# Tuning a nanobody against 7,8-dihydroneopterin aldolase

Our target was 7,8-dihydroneopterin aldolase.

Target sequence: MDKIFVEGMRFYGYHGAYRAENELGQRFNADVVLEMDTRNAASTDELEDTVNYALVYSLAQEIIEGDAVQLVETLANRLADRLLEVFPPVQGVTVKVTKPDPPIHGHYNAVAVEVSRERRRNEH

Starting nanobody, numbered sequentially along the chain: EVQLVESGGGLVQAGGSLGLSCSASGLAGAFLSMGWYRQAPGKQREFVARISLAGTTEYADTVKGRFTISRDNAKNTVYLQMNSLKPEDTAVYYCSSTDYLKQEYWGQGTLVTVSS

A model of the two together, with the target as the first chain:
Amino acid sequence: MDKIFVEGMRFYGYHGAYRAENELGQRFNADVVLEMDTRNAASTDELEDTVNYALVYSLAQEIIEGDAVQLVETLANRLADRLLEVFPPVQGVTVKVTKPDPPIHGHYNAVAVEVSRERRRNEH
Amino acid sequence: EVQLVESGGGLVQAGGSLGLSCSASGLAGAFLSMGWYRQAPGKQREFVARISLAGTTEYADTVKGRFTISRDNAKNTVYLQMNSLKPEDTAVYYCSSTDYLKQEYWGQGTLVTVSS
Repeated sequence: MDKIFVEGMRFYGYHGAYRAENELGQRFNADVVLEMDTRNAASTDELEDTVNYALVYSLAQEIIEGDAVQLVETLANRLADRLLEVFPPVQGVTVKVTKPDPPIHGHYNAVAVEVSRERRRNEH
Repeated sequence: EVQLVESGGGLVQAGGSLGLSCSASGLAGAFLSMGWYRQAPGKQREFVARISLAGTTEYADTVKGRFTISRDNAKNTVYLQMNSLKPEDTAVYYCSSTDYLKQEYWGQGTLVTVSS
């Protein structure tokens, strides 16, 4: 299955379980991989036959810069579900949401959650 | 070419229900926000409802609790279910969409008449 990458998306949001996160906010990164067969789009050379990555960015922005949630898992799962809903040709999606500078004690580079979804077969 | 085509308008008695739909075609990407406006004779066009790509809805105060907006992203179609209709809801209803470049797209409108 061919892959489309939308990587390095950078946002600012107020998600988190700690009050400081909700009040001060922090950076969030998102990386998206979409799985689809690209051969039809290549033969037609039409934008309608592939994924418009500007829509991927806008959807990620709306979720990650939107109303605060507690868990990064919530952001990643919501984005993955919406990507499958918005883009019918996509058969699988991988979403990684990263806090590069989490306001918690410790020595590490970042914390992140990555989720994967595949489109369910039509059961009817 | 971008086209927004409304359907579902008509005559209905007060207290009744009516469903509108709007099919959008021509551009993947052009349809971030989709929504409905209405214009009664002699009045300015007013906002009714809109729904974002992520599914966030917004309603005018005058229709909250009576109207429900939804969208089918696979079909690029937005729906407006109108319940508990009042004569004041009589108007031409316009489908609308706005893209990243702030370009607005409008349908031709569909007439809804609510008789008392």

Every structure and binding outcome here was predicted by computation, and none was measured.

## 1. Y100->M

Swapped into the starting design, our baseline, the CDR3 change Y100->M impaired predicted binding. It traded an aromatic ring for a flexible, sulfur-containing chain. Neither nanobody could be placed confidently on the target, so we had no contacts to explain the loss, and Y100 stayed.

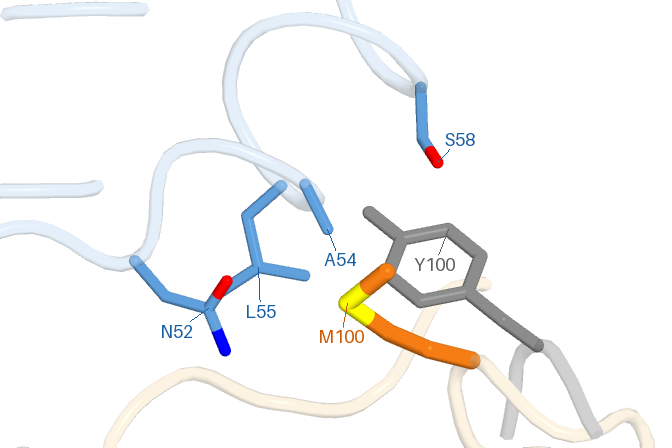
Y100->M, with the old side chain in gray, the new one in orange, and target residues N52, A54, L55 and S58 in blue. These views use one predicted model apiece and draw its polar contacts as dashes; the discussion ignores those that don't recur across predictions.

## 2. L53->T and A54->V

When L53->T and A54->V were modeled together in CDR2, the complex was destabilized relative to the baseline. Position 53 became smaller and more polar, while position 54 grew bulkier. We had no reliable pose before or after, and could not single out either change. Both were dropped.

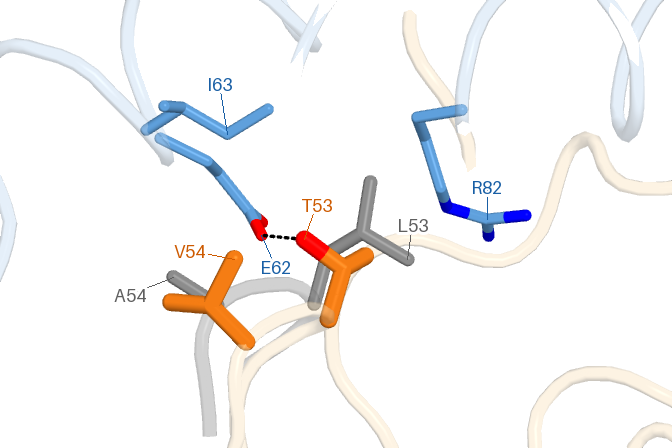
L53->T and A54->V, with the old binder laid onto the new pose and target residues E62, I63 and R82 drawn.

## 3. A28->Y

Benchmarked against the baseline, the A28->Y variant ranked about equally for predicted binding. With alanine at this CDR1 position, the nanobody's placement had been uncertain; now the tyrosine rested against target L47. A ring against a leucine is reasonable hydrophobic chemistry, but it brought no clear advantage, and we kept alanine.

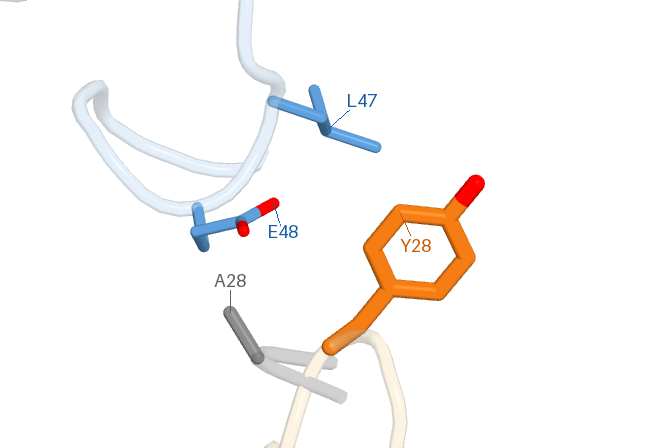
A28->Y, shown with target residues L47 and E48.

## 4. A54->R

Against the target, the A54->R variant was predicted to perform worse than the baseline. A methyl group in CDR2 had become a long, positively charged side chain. Neither version settled into a dependable pose, so the contacts offered no explanation, and the starting design remained our baseline.

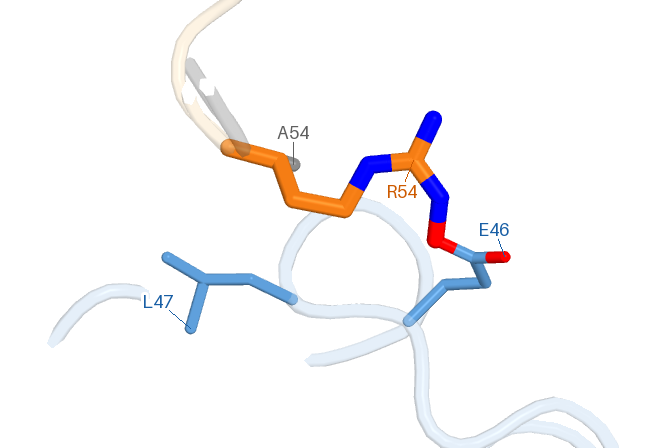
A54->R, with the old binder laid onto the new pose and target residues E46 and L47 drawn.

## 5. L32->P

With L32->P in CDR1, predicted binding came out weaker than for the baseline. Proline restricts the backbone and removes an amide hydrogen, so it may have disturbed the loop. That was only an inference, since both poses were uncertain. Leucine stayed.

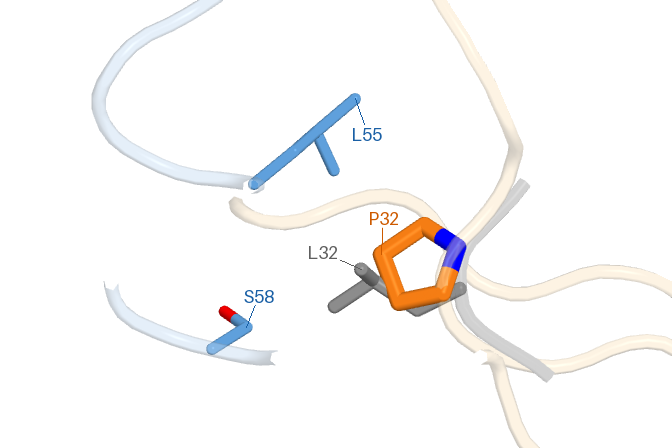
L32->P, shown with target residues L55 and S58.

## 6. G55->R

Swapped into the baseline, G55->R boosted predicted binding. The glycine version had lacked a convincing pose, whereas the new CDR2 arginine formed a salt bridge with E85 on a target helix.

Notice that it also came close to target R82, another positive charge. The attraction plausibly outweighed that repulsion and helped locate the loop. This variant became our baseline.

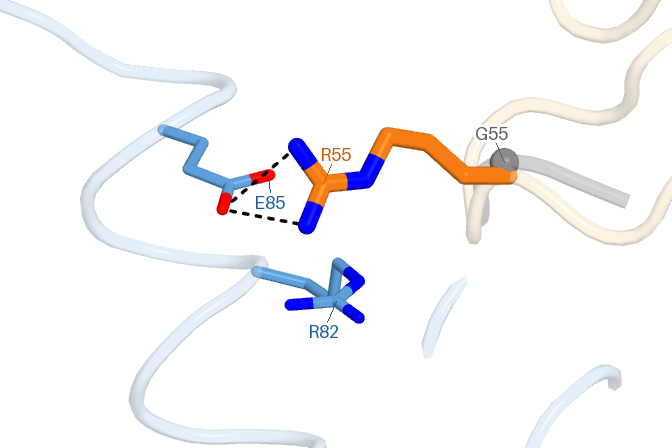
G55->R, shown with target residues R82 and E85.

## 7. L32->F

When L32->F was modeled, the complex was strongly destabilized. In the baseline, this CDR1 leucine lay against target S58; with phenylalanine, the nanobody no longer had a reliable placement. Both residues are hydrophobic, so this result, taken with the proline, suggested that leucine's particular shape mattered. We kept L32.

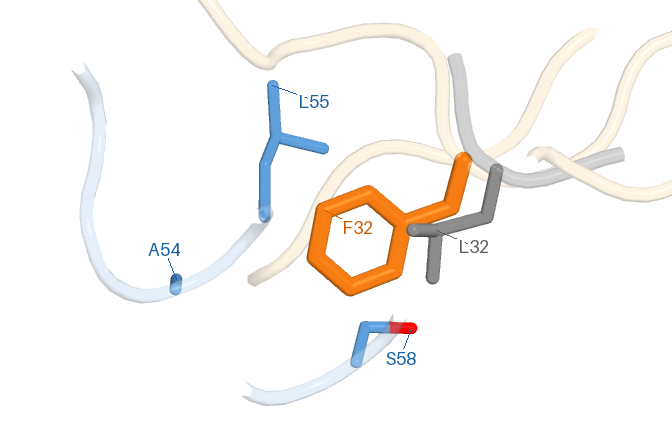
L32->F, shown with target residues A54, L55 and S58.

## 8. A28->H

Compared with the baseline, the A28->H variant ranked about the same for predicted binding. Alanine had simply touched target E48. Histidine kept that contact and added hydrogen bonds to E48, including one to its backbone, while binder L32 gained packing against target L55.

Why did more contacts bring no gain? Perhaps the new hydrogen bonds only repaid the cost of taking polar groups out of water. The baseline was unchanged.

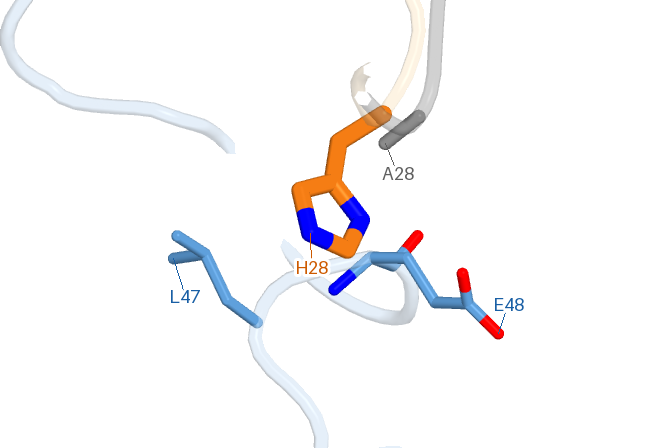
A28->H, shown with target residues L47 and E48.

## 9. A54->L

The A54->L variant performed far worse than the baseline in the predictions. Binder A54 had nestled against target E62 and I63, with its backbone hydrogen-bonded to E62. With leucine, the pose became uncertain.

Recall that arginine here had also lost, as had valine in a paired change. The simplest reading was that this spot had little room for a larger side chain. Alanine stayed.

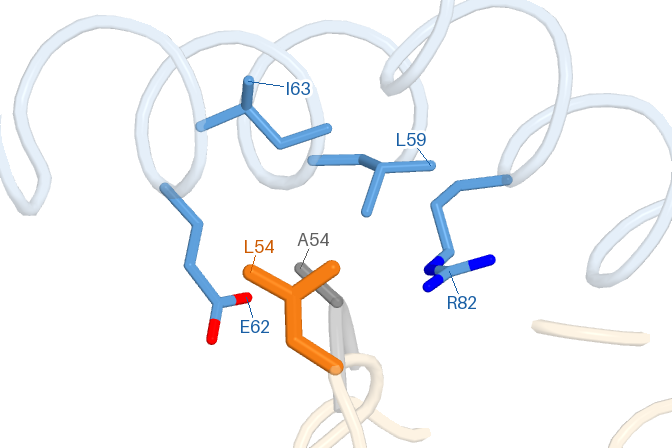
A54->L, shown with target residues L59, E62, I63 and R82.

## 10. A28->R

With A28->R, predicted binding came out stronger than for the baseline. Arginine preserved alanine's packing against target E48 and reached target D49 to form a salt bridge. Elsewhere, binder L32 picked up target L55, and binder Y100 picked up target L47.

Tyrosine and histidine had both made contacts from this position without a clear benefit. What probably set arginine apart was a full positive charge on a long chain, well suited to two neighboring acids. R28 joined R55 in the baseline.

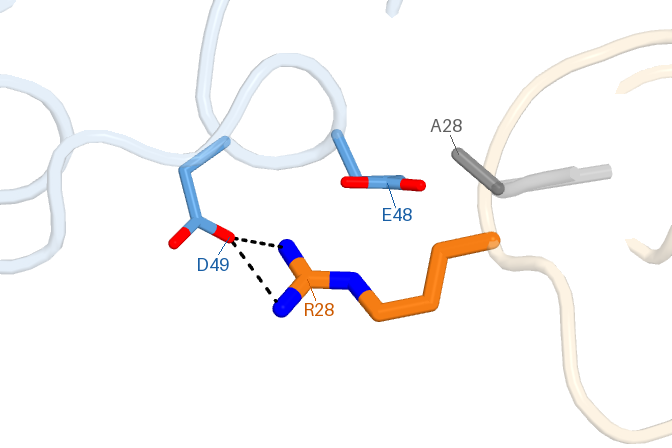
A28->R, shown with target residues E48 and D49.

## 11. L53->Y

Introduced into the baseline, L53->Y severely impaired predicted binding. This CDR2 leucine had sat on a hydrophobic patch formed by target L55, L59 and V86. The tyrosine variant could not be positioned with confidence, possibly because a rigid ring with a polar tip fitted that patch poorly. The change was discarded.

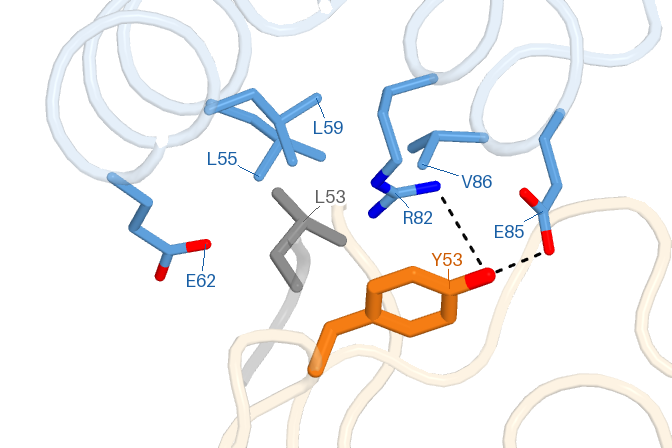
L53->Y, shown with target residues L55, L59, E62, R82, E85 and V86.

## 12. Y100->Q

When Y100->Q was modeled, the complex was less stable than the baseline. The CDR3 tyrosine had spread across target L47, N52, A54 and L55, whereas glutamine only grazed target N52 and L55. Together with the earlier methionine result, this suggested that a slender, flexible chain could not replace a broad ring. We kept tyrosine.

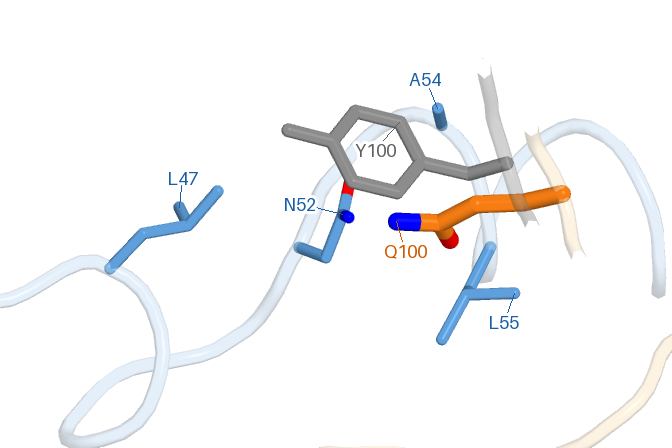
Y100->Q, shown with target residues L47, N52, A54 and L55.

## 13. L53->N

Set against the baseline, the L53->N variant ranked far lower for predicted binding. Leucine's contacts with target L55, L59 and V86 gave way to an unreliable pose. Asparagine is branched like leucine but shorter and polar, and its amide would probably have found few partners among those greasy side chains. The baseline held.

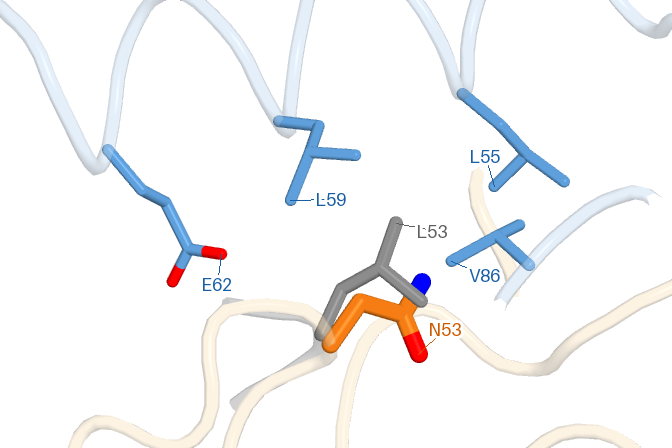
L53->N, with the variant laid onto the earlier design's pose and target residues L55, L59, E62 and V86 drawn.

## 14. S52->K and L53->M

Against the target, the variant carrying S52->K and L53->M was predicted to perform better than the baseline. Binder S52 had hydrogen-bonded to target E62; lysine packed against it instead, with no salt bridge seen despite their opposite charges. Methionine kept leucine's contacts with target L55, L59 and V86, added S58, and made a backbone hydrogen bond to E62.

Their CDR2 neighbors responded too. Binder A54 gained packing against target I63 and R82 relative to this baseline, and binder T56 gained a backbone hydrogen bond to target E62. A flexible hydrophobic chain may have let the loop seat more closely, but neither change was tested alone, so we could not divide the credit. Both entered the baseline.

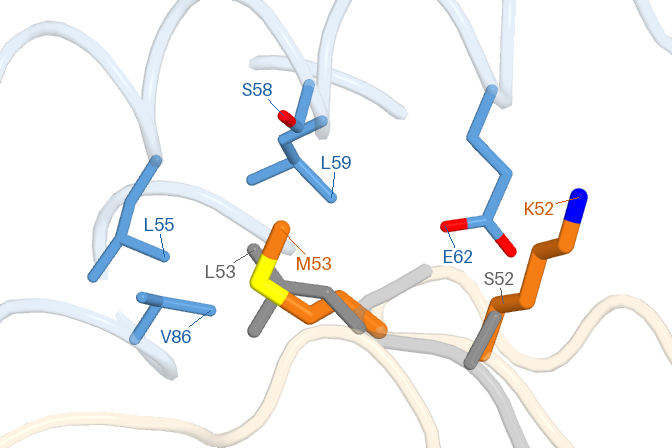
S52->K and L53->M, shown with target residues L55, S58, L59, E62 and V86.

## 15. Y100->W

With Y100->W, predicted binding came out about equal to the baseline. Tryptophan covered the same target residues as tyrosine: L47, N52, A54 and L55. That fitted the idea that an aromatic face was what counted here, with the larger ring system adding little. Tyrosine was retained.

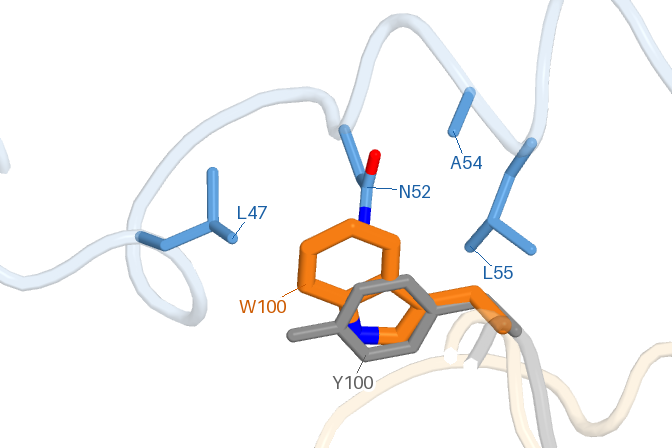
Y100->W, shown with target residues L47, N52, A54 and L55.

## 16. L27->Q

Swapped into the baseline, L27->Q improved predicted binding. Neither leucine nor glutamine at this CDR1 position made a consistent contact with the target, so the contacts did not explain the gain. A polar residue might have suited the loop beside binder R28 better, but that was conjecture. Q27 was carried forward.

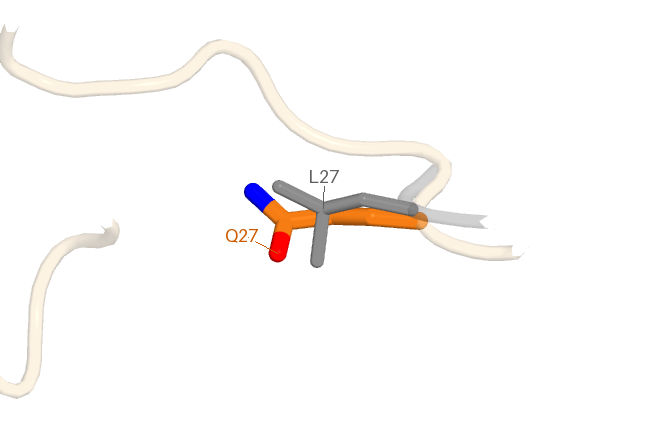
L27->Q, with no target residue close enough to be drawn.

## The resulting design

The best design combined L27->Q, A28->R, S52->K, L53->M and G55->R. It ranked far above the starting nanobody for predicted binding, although confidence in its modeled interface was only moderate.

Final sequence: EVQLVESGGGLVQAGGSLGLSCSASGQRGAFLSMGWYRQAPGKQREFVARIKMARTTEYADTVKGRFTISRDNAKNTVYLQMNSLKPEDTAVYYCSSTDYLKQEYWGQGTLVTVSS

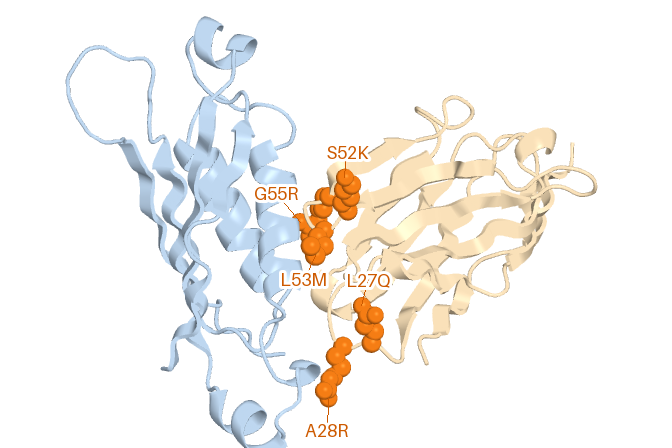
The whole final complex, with the target in pale blue, the binder in pale orange, and side chains that differ from the start as orange spheres.

## What the predictions favored

So what did this target want from a binder? In the models, CDR2 carried most of the interface against a largely helical surface. At binder position 53, the predictions favored a hydrophobic, nonaromatic chain on target L55, L59 and V86, with the best result coming from methionine paired with K52. At position 54 they favored a small alanine. Target E62 was the hub, touching binder K52 and hydrogen-bonding with the backbone of binder M53, A54 and T56.

Around that core, the predictions favored arginines within reach of acids: binder R55 for target E85, and binder R28 for target D49. Binder position 100 did best with an aromatic ring, which in the final model lay against target N52 and A54. The nanobody's framework also contributed, with N73 hydrogen-bonding to target E85 and touching V86, though it was never varied. Glutamine was preferred to leucine at binder position 27 for reasons that remained unclear.

The changes to avoid in the binder, as far as these predictions went, were extra bulk at 54, tyrosine or a small polar residue at 53, proline or phenylalanine in place of L32, and loss of the ring at 100.